Target, an M67 family metallopeptidase from Paenibacillus: MTLVYSSVQMSSTLLERLEQYVLSCLPQEGCGALLGHTERGNVHITEFIPIPNISPDPYHHFEFDGPTWVRCVIQEQALIGIFHSHPSTAPVPSREDLQQLQLFGTGMIAYLITGARDSSQSYTEAYLVNPIATLPLLLTLKPVPLRVT

Starting binder, a 75-residue minibinder: MREELERAESFVEIPQYRVRTRPISRREARIMRNFARALKEEVEERAAAGDDSDEVREIIERIRKMLRSLLAAVA

In silico complex, binder last:
Amino acid sequence: MTLVYSSVQMSSTLLERLEQYVLSCLPQEGCGALLGHTERGNVHITEFIPIPNISPDPYHHFEFDGPTWVRCVIQEQALIGIFHSHPSTAPVPSREDLQQLQLFGTGMIAYLITGARDSSQSYTEAYLVNPIATLPLLLTLKPVPLRVT
Amino acid sequence: MREELERAESFVEIPQYRVRTRPISRREARIMRNFARALKEEVEERAAAGDDSDEVREIIERIRKMLRSLLAAVA
């Protein structure tokens, strides 16, 4: 039995804050955690927590600061997903993003990418983390509408 | 403490016995190692604050096993 969600929702104010945070990280990838809940087949994002990017190559990859991420997974009951940015490319998962995705568990539901449209514009796409096998666990990202309220 | 770790396990794929289909890359191993070390430090800080139980020692040993598994996967 597979849970199916039809959209990801967030307020316009929250999306603006998330995109401003990502812009403040340029030219490096910004990343962090998403807090929210599910209701009536939809995923609602209600907050984000910035997480420092400690990648050895933060212009092309993200890696979470360990202590901050551990505190999120232990302490945030509303943890529902993650986000990161593509400073110079479209908000489409890369092969490296999909490889890194396999390190997460089935509790991860929402995945946002903020990418570049051109040098002065950005936009955010939403994905659901979709398990397609369980032995071994294999995760994919399924694009879904991002509904801004 | 045990409930908190069970929740963490739902958000992070912790290597289990013989549930691997391909080698883990150096980058993947670094990511998992960083998480495991941060988790161990958090558990040790909580233990120092008041709990040196068998439960805490078991949790630390699970984390050490995870670190060993990650090092083996990189080799």
């Amino acid at each position: 039995m597979t849970l199916v969600y039809s959209s990801v929702q967030m307020s316009s104010t929250l999306l603006e804050r998330l995109e401003q945070y990502v812009l403040s990280c340029l030219p490096q990838e910004g990343c962090g955690a998403l807090l929210g809940h599910t209701e009536r087949g939809n995923v609602h994002i209600t907050e984000f927590i910035p997480i420092p990017n400690i990648s050895p190559d933060p212009y092309h990859h993200f890696e979470f600061d360990g202590p901050t991420w551990v505190r999120c997974v232990i302490q945030e009951q509303a943890l529902i997903g993650i986000f990161h940015s593509h400073p110079s490319t479209a908000p489409v998962p890369s092969r490296e993003d999909l490889q890194q995705l396999q390190l997460f568990g089935t509790g991860m539901i929402a995945y946002l990418i903020t990418g570049a449209r051109d040098s002065s514009q950005s936009y955010t796409e939403a994905y659901l983390v979709n398990p397609i096998a369980t032995l071994p666990l294999l995760l994919t990202l399924k694009p879904v509408p991002l509904r801004v309220t | 403490m045990r409930e908190e770790l069970e929740r963490a396990e739902s958000f992070v794929e912790i290597p289990q016995y013989r549930v691997r289909t391909r080698p883990i890359s150096r980058r993947e191993a670094r990511i998992m190692r960083n998480f495991a070390r941060a988790l161990k430090e958090e558990v040790e800080e909580r233990a120092a604050a008041g709990d040196d139980s068998d439960e805490v020692r078991e949790i630390i040993e699970r984390i050490r096993k995870m670190l060993r598994s990650l090092l083996a996967a990189v080799a």

The site on the target combines a largely hydrophobic helical stretch (Gly66, Pro67, Trp69, Val70, Val73, Ile74) with a second helical region containing Gln100, Leu103 and Phe104. Adjoining loops contribute Pro56, Glu63, Gln77, Gly105, Thr106 and Pro136. The binder meets this surface with its first two helices.

All structures and binding outcomes here are computed predictions, and none is measured experimentally. Each step makes substitutions in the binder and is compared with the baseline, the best design up to that point.

## Step 1: Ser10His and Ala38Val

Should Ser10His and Ala38Val be made, recognition of the target is predicted to deteriorate. In helix 1, His10 keeps serine's backbone hydrogen bond to target Thr106 but loses the one to Gly107. In helix 2, Val38 meets target Gly66, Pro67 and Val70 as alanine does, though its branched side chain may crowd this close approach. The starting design remains the baseline.

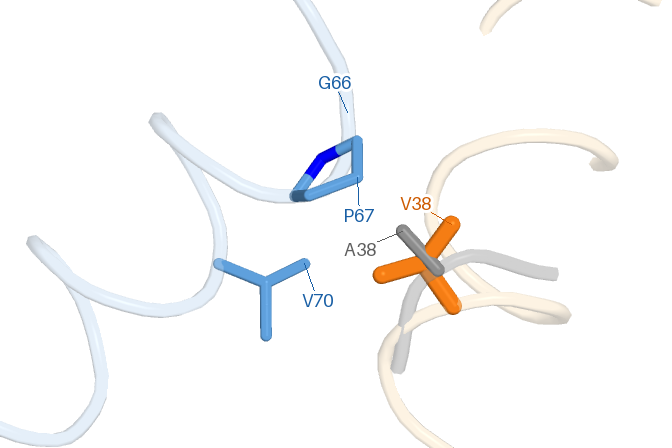
Ala38Val beside target Gly66, Pro67 and Val70, with the old side chain gray, the new one orange and target residues blue. In every panel, a dashed line is a polar contact in that particular model; the description keeps to bonds found in a majority of the models.

## Step 2: Arg30Lys and Ala38Glu

Arg30Lys with Ala38Glu is likely to be highly detrimental to binding, and the model cannot place the variant reliably. Binder Arg30 ordinarily rests on target Pro56 and forms a salt bridge with Glu63, which the shorter lysine may reproduce poorly. Glu38 would bring bulk and charge to a snug, nonpolar spot. Neither is kept.

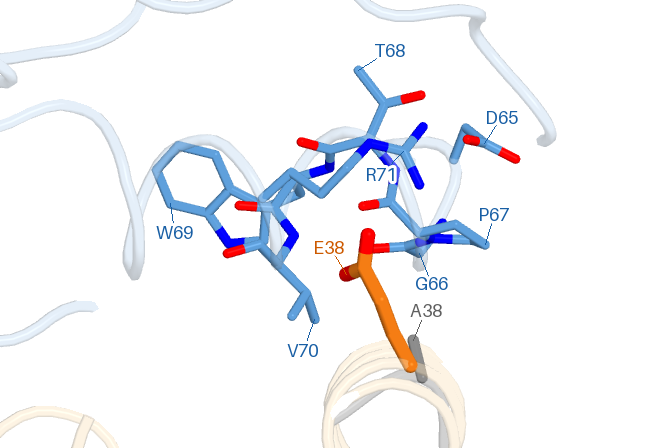
Ala38Glu laid onto the earlier design's pose, near target Gly66, Pro67 and Val70.

## Step 3: Arg7Val and Ile31Asn

Predicted binding, given Arg7Val and Ile31Asn, drops sharply, leaving the binder's position uncertain. Valine cannot supply the side-chain hydrogen bonds that binder Arg7 makes to the backbone of target Val73 and Ile74. Asparagine puts a polar amide where Ile31 nestles against target Glu63, Gln100 and Leu103. Either loss could be responsible, and both substitutions are discarded.

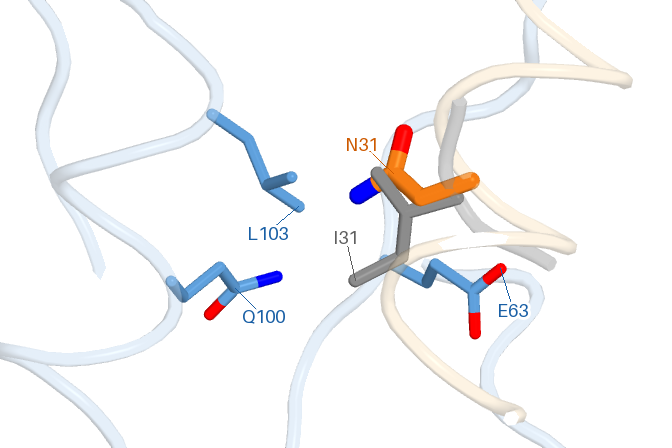
Ile31Asn with target Glu63, Gln100 and Leu103.

## Step 4: Glu4Leu and Ile63Thr

With Glu4Leu and Ile63Thr, recognition of the target is expected to improve greatly. Binder Glu4 touches only target Ile74, whereas leucine also reaches Gln75 and Gln77. Nearby, Arg7 settles against target Val73 and Leu79. A nonpolar side chain plausibly suits Ile74 better than a carboxylate does. Binder position 63, in helix 3, has no persistent target contact with either residue, but an indirect contribution cannot be excluded. Both enter the baseline.

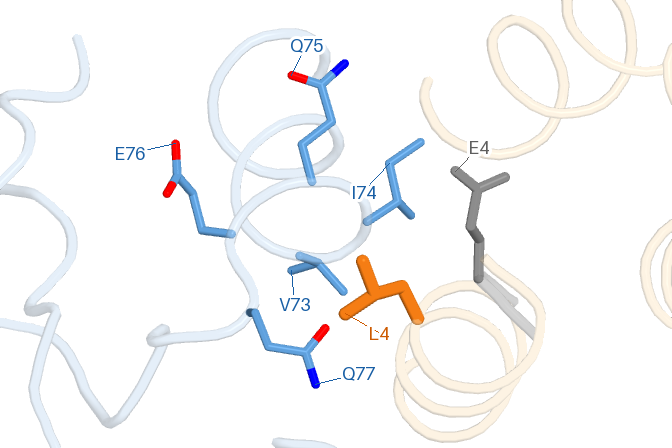
Glu4Leu with target Ile74, Gln75 and Gln77.

## Step 5: Met32Gln and Leu39Glu

Met32Gln with Leu39Glu is likely to harm binding severely, and no dependable arrangement of the complex emerges. In the baseline, Met32 covers target Leu103 and Leu39 covers target Val70. Burying an amide or a charge against these hydrocarbon side chains would probably cost favorable contacts with water for little return. The baseline stands.

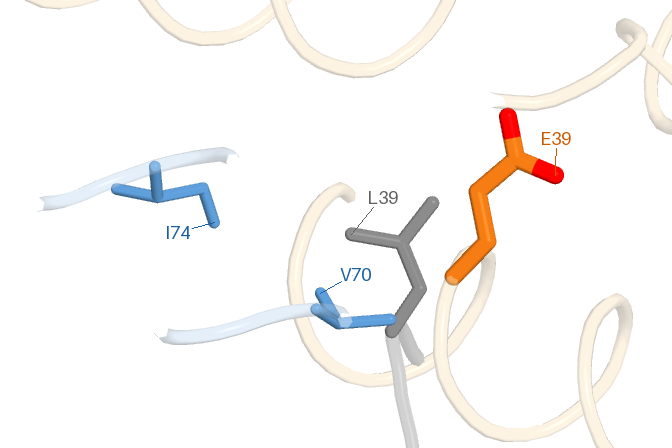
Leu39Glu with target Val70 and Ile74.

## Step 6: Leu4Thr and Ala8Ile

Given Leu4Thr and Ala8Ile, computed binding drops. Thr4 retains target Ile74 but loses Gln75 and Gln77, and it offers less hydrophobic surface than leucine, a possible cause. Ile8 gains nothing evident from its extra bulk, merely grazing target Val73 where alanine grazes Val73 and Ile74. Neither is retained.

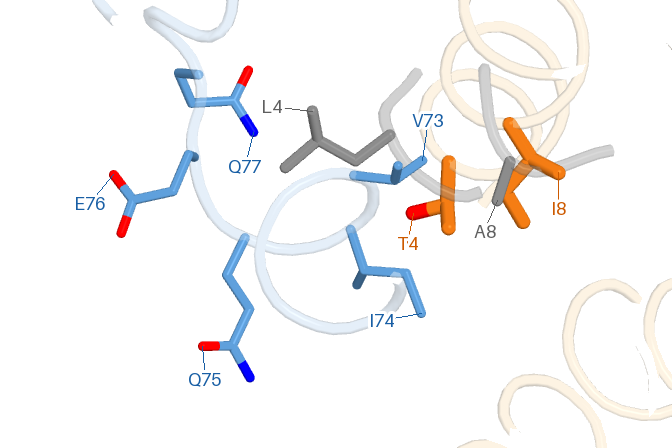
Leu4Thr and Ala8Ile along target Val73 to Gln77.

## Step 7: Ile31Val and Phe35Leu

Should Ile31Val and Phe35Leu be made, predicted recognition deteriorates markedly. Val31 still meets target Glu63 and Leu103 but falls short of Gln100. Leu35 keeps target Trp69 but gives up Val70. Both replacements are hydrophobic yet smaller, suggesting that this central region needs volume as well as nonpolar character. The pair is set aside.

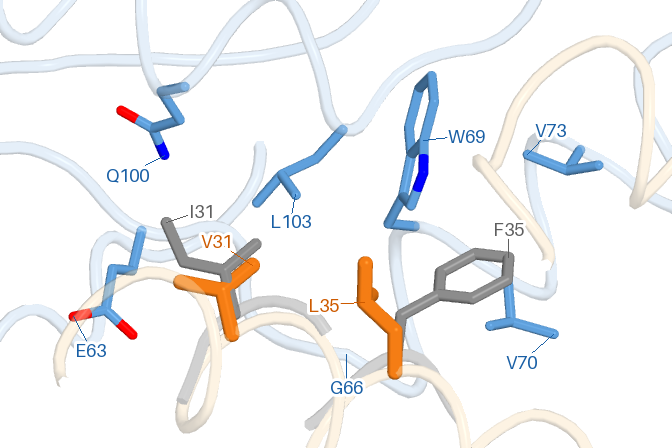
Ile31Val and Phe35Leu with target Glu63, Trp69, Val70, Gln100 and Leu103.

## Step 8: Ser10Asn and Met32Val

Relative to the baseline, Ser10Asn with Met32Val is likely to be strongly detrimental to binding. Asn10 exchanges serine's side-chain hydrogen bonds with target Thr106 for backbone pairing with Thr106 and Gly107. Val32 still touches target Leu103, though a short, branched residue may fit less well and is less favorable in a helix. These contacts do not clearly explain so large a decline. Neither is adopted.

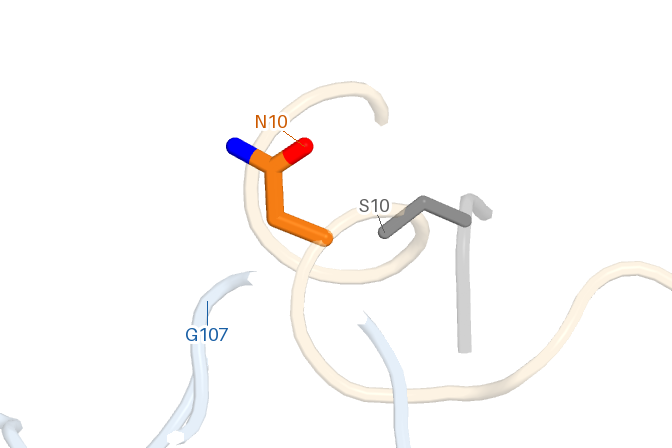
Ser10Asn near target Gly107, with the old binder laid onto the new pose.

## Step 9: Arg7Ile and Ile31Val

Modelled binding, given Arg7Ile and Ile31Val, falls steeply. Baseline Arg7 hydrogen-bonds to the backbone of target Val73 and Glu76 and leans on Val73 and Leu79. Isoleucine offers only nonpolar contact with Val73 and Ile74, while Val31 again misses target Gln100. Val31 is shared with step 7, which casts suspicion on it without isolating its effect. The baseline is unchanged.

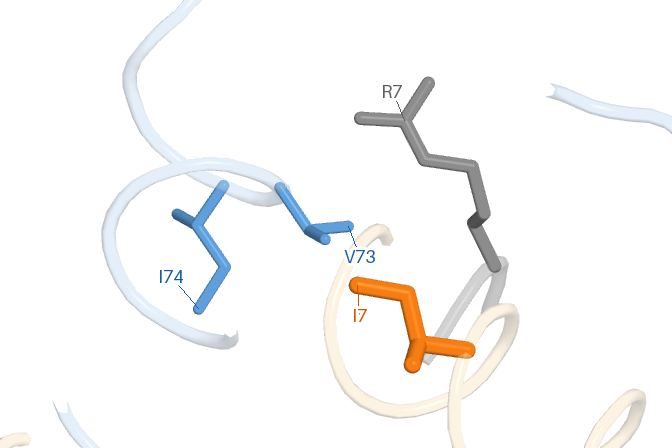
Arg7Ile near target Val73 and Ile74, with the old binder laid onto the new pose.

## Step 10: Arg30Tyr and Phe35Met

If Arg30Tyr and Phe35Met are introduced, recognition is predicted to deteriorate severely, and the binder cannot be positioned with confidence. Tyrosine lacks the positive charge needed for the salt bridge to target Glu63. Methionine removes the broad ring lying against target Trp69 and Val70. Either could unsettle helix 2, and neither is kept.

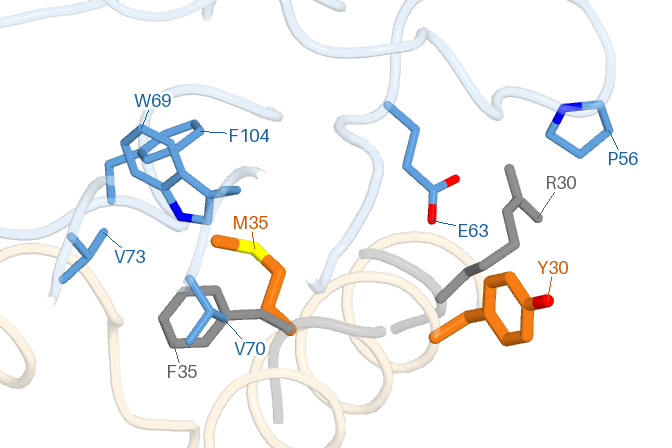
Phe35Met and Arg30Tyr with target Pro56, Glu63, Trp69 and Val70.

## Step 11: Pro15Gln and Arg26Pro

Pro15Gln with Arg26Pro is likely to be beneficial for binding. Gln15 preserves proline's contact with target Leu103 and adds a hydrogen bond to its backbone, and binder Ile14 now touches Leu103 too. Removing proline may also regularize helix 1. Position 26, in helix 2, makes no sustained target contact before or after, so any effect there is presumably indirect. Both are carried forward.

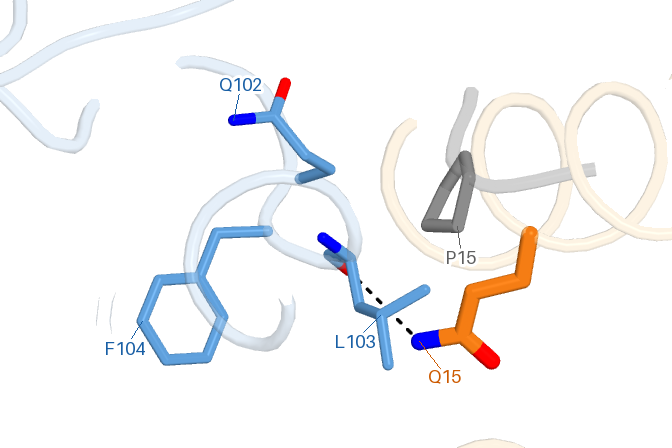
Pro15Gln with target Gln102, Leu103 and Phe104.

## Step 12: Phe11Trp and Glu42Lys

With Phe11Trp and Glu42Lys, predicted binding drops. Binder Phe11 sits among target Trp69, Val73, Phe104, Gly105 and Met108. Tryptophan trades this packing for a hydrogen bond to the target Leu103 backbone, suggesting that its larger ring does not fit. Lys42 touches target Val70 and Ile74 just as glutamate does, despite the reversed charge. Both are discarded.

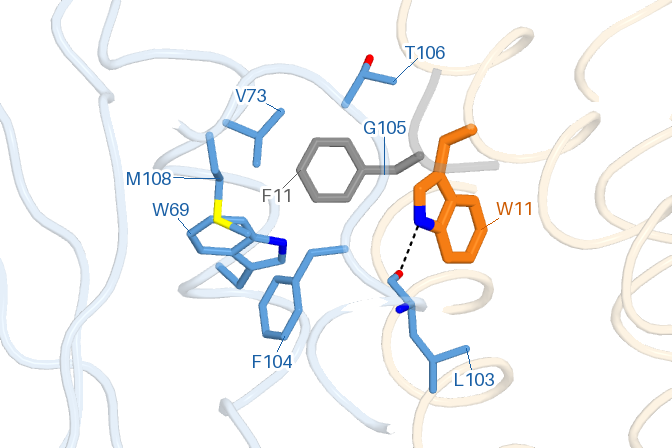
Phe11Trp with target Trp69, Val73, Leu103, Phe104 and Met108.

## Step 13: Leu4Trp and Arg27Leu

Should Leu4Trp and Arg27Leu be made, recognition is expected to continue essentially unaltered. Trp4 contacts only target Ile74, although its large nonpolar face may make up for losing Gln75 and Gln77. Leu27 gives up arginine's salt bridge to target Glu63 and hydrogen bond to Gln100, resting instead on Glu96 and Gln99. Those polar bonds appear replaceable, unless opposing effects cancel. The baseline stays.

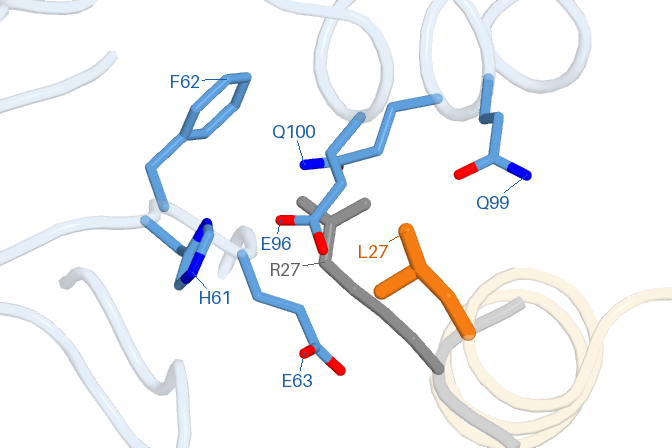
Arg27Leu with target Glu63, Glu96, Gln99 and Gln100.

## Step 14: Phe11Met and Glu42Ala

Phe11Met with Glu42Ala is likely to benefit binding. Met11 keeps target Trp69, Val73 and Phe104 while releasing Gly105 and Met108, and its flexible chain may fit more easily than a ring. Ala42 only brushes target Val70 and Ile74, but removes a charge from beside them. The gain comes even though binder Ser10 loses its bonds to target Thr106. Both substitutions join the baseline.

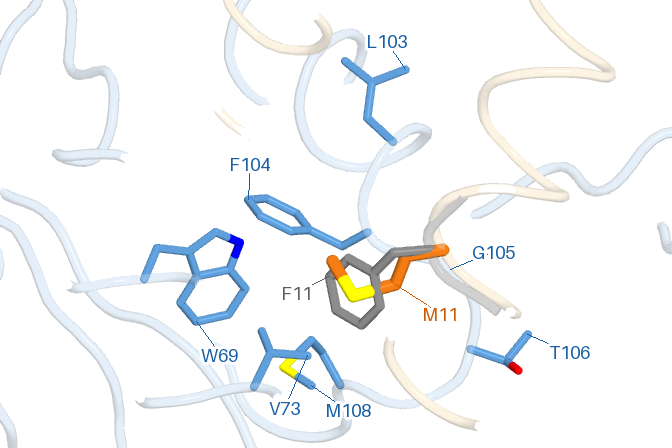
Phe11Met with target Trp69, Val73, Phe104, Gly105 and Met108.

## Step 15: Met11Phe and Phe35Met

Computed binding, given Met11Phe and Phe35Met, drops substantially. The restored Phe11 only skims target Leu103, losing methionine's hold on Trp69, Val73 and Phe104. Met35 loses target Val70 and makes only glancing contact with Trp69, Leu103 and Phe104. Since earlier baselines accommodate Phe11, losing the ring at position 35 is the likelier cause. Neither is adopted.

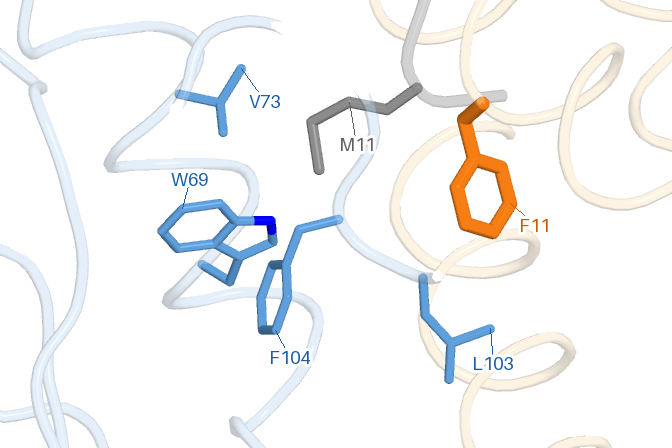
Met11Phe with target Trp69, Val73, Leu103 and Phe104.

## Step 16: Ile14Val and Ala36Gly

With Ile14Val and Ala36Gly in place, predicted recognition is about the same. Val14 maintains isoleucine's contacts with target Gly105 and Leu137 and adds Leu103, so the smaller side chain seems sufficient. Binder position 36 forms no lasting target contact as either alanine or glycine. The baseline is retained.

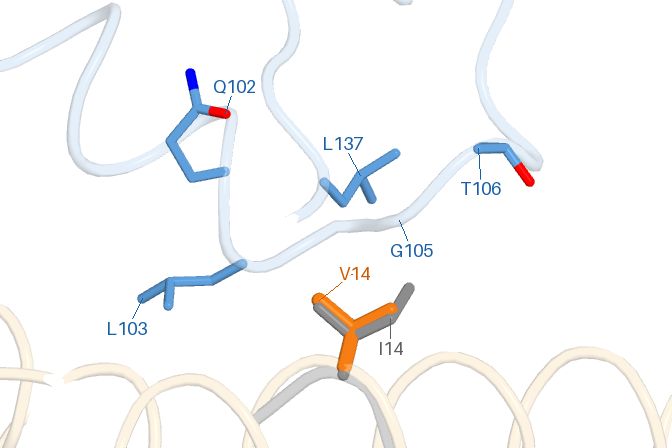
Ile14Val with target Leu103, Gly105 and Leu137.

## Step 17: Ile14Val and Asn34Ala

Ile14Val with Asn34Ala is likely to be neutral for binding. Here Val14 keeps target Gly105 but loses Leu137, suggesting that the latter contact is dispensable. Ala34, like asparagine, lies only lightly against the target around Ile54 and Gly66, so the amide apparently contributes little. Neither is carried forward.

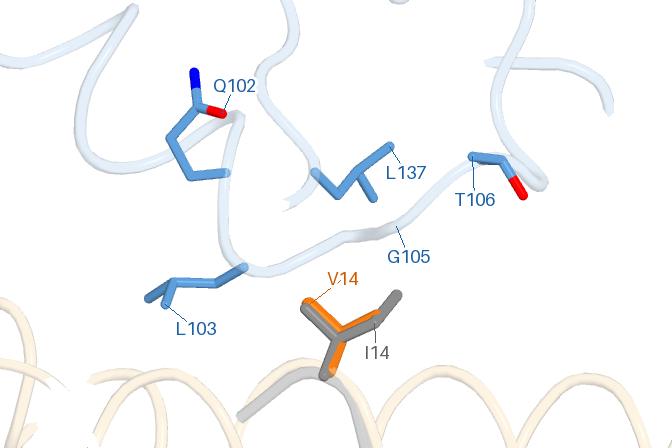
Ile14Val with target Gly105, Thr106 and Leu137.

## Step 18: Gln15Trp and Leu39Tyr

Given Gln15Trp and Leu39Tyr, predicted binding falls sharply. Trp15 preserves both the packing and the hydrogen bond with target Leu103, and Tyr39 extends from target Val70 to Ile74. Binder Met11, however, loses target Trp69. The larger rings may disturb the overall fit, but the contacts alone do not account for the size of the decline. Both are discarded.

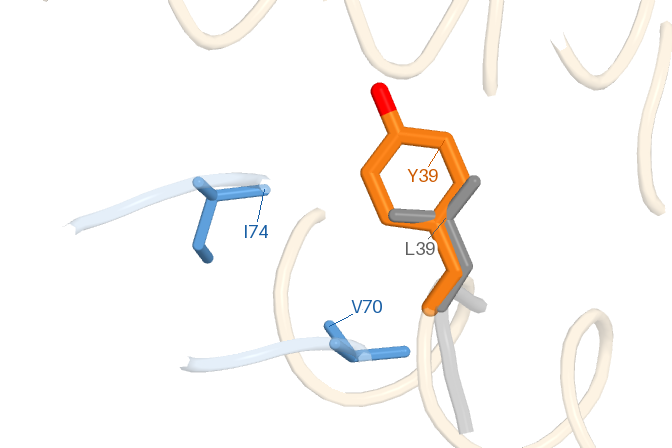
Leu39Tyr with target Val70 and Ile74.

## Final design

The best design is the step 14 baseline, carrying Glu4Leu, Phe11Met, Pro15Gln, Arg26Pro, Glu42Ala and Ile63Thr. Its interface is modelled with confidence, and its predicted binding is far better than that of the starting binder.

Final sequence: MRELLERAESMVEIQQYRVRTRPISPREARIMRNFARALKEAVEERAAAGDDSDEVREIIERTRKMLRSLLAAVA

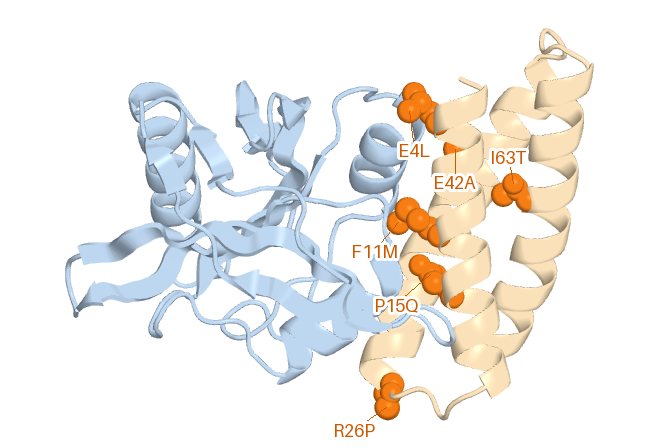
The final complex, with the target pale blue, the binder pale orange and side chains that differ from the start as orange spheres.

Because every substitution is tested in a pair, preferences at single positions are inferences. On binder helix 2, the predictions favor a closely fitted hydrophobic face: Ile31 and Met32 against target Leu103, an aromatic Phe35 across Trp69 and Val70, a small Ala38 by Gly66 and Pro67, and Leu39 on Val70. Arg30 supplies a salt bridge to target Glu63, and alanine is preferred to a charged residue at binder position 42.

On helix 1, they favor a sizeable hydrophobic residue at position 4 beside target Ile74, Arg7 bonding to the backbone of Val73 and Glu76, a flexible Met11 among Trp69, Val73 and Phe104, and Gln15 bonding to the Leu103 backbone. Binder positions 14, 27, 34 and 36 appear more tolerant.

The predictions disfavor polar or smaller residues at binder positions 31, 32 and 35, extra bulk at 10 and 38, charge at 38 and 39, larger rings at 11, 15 and 39, and replacement of Arg7 or Arg30.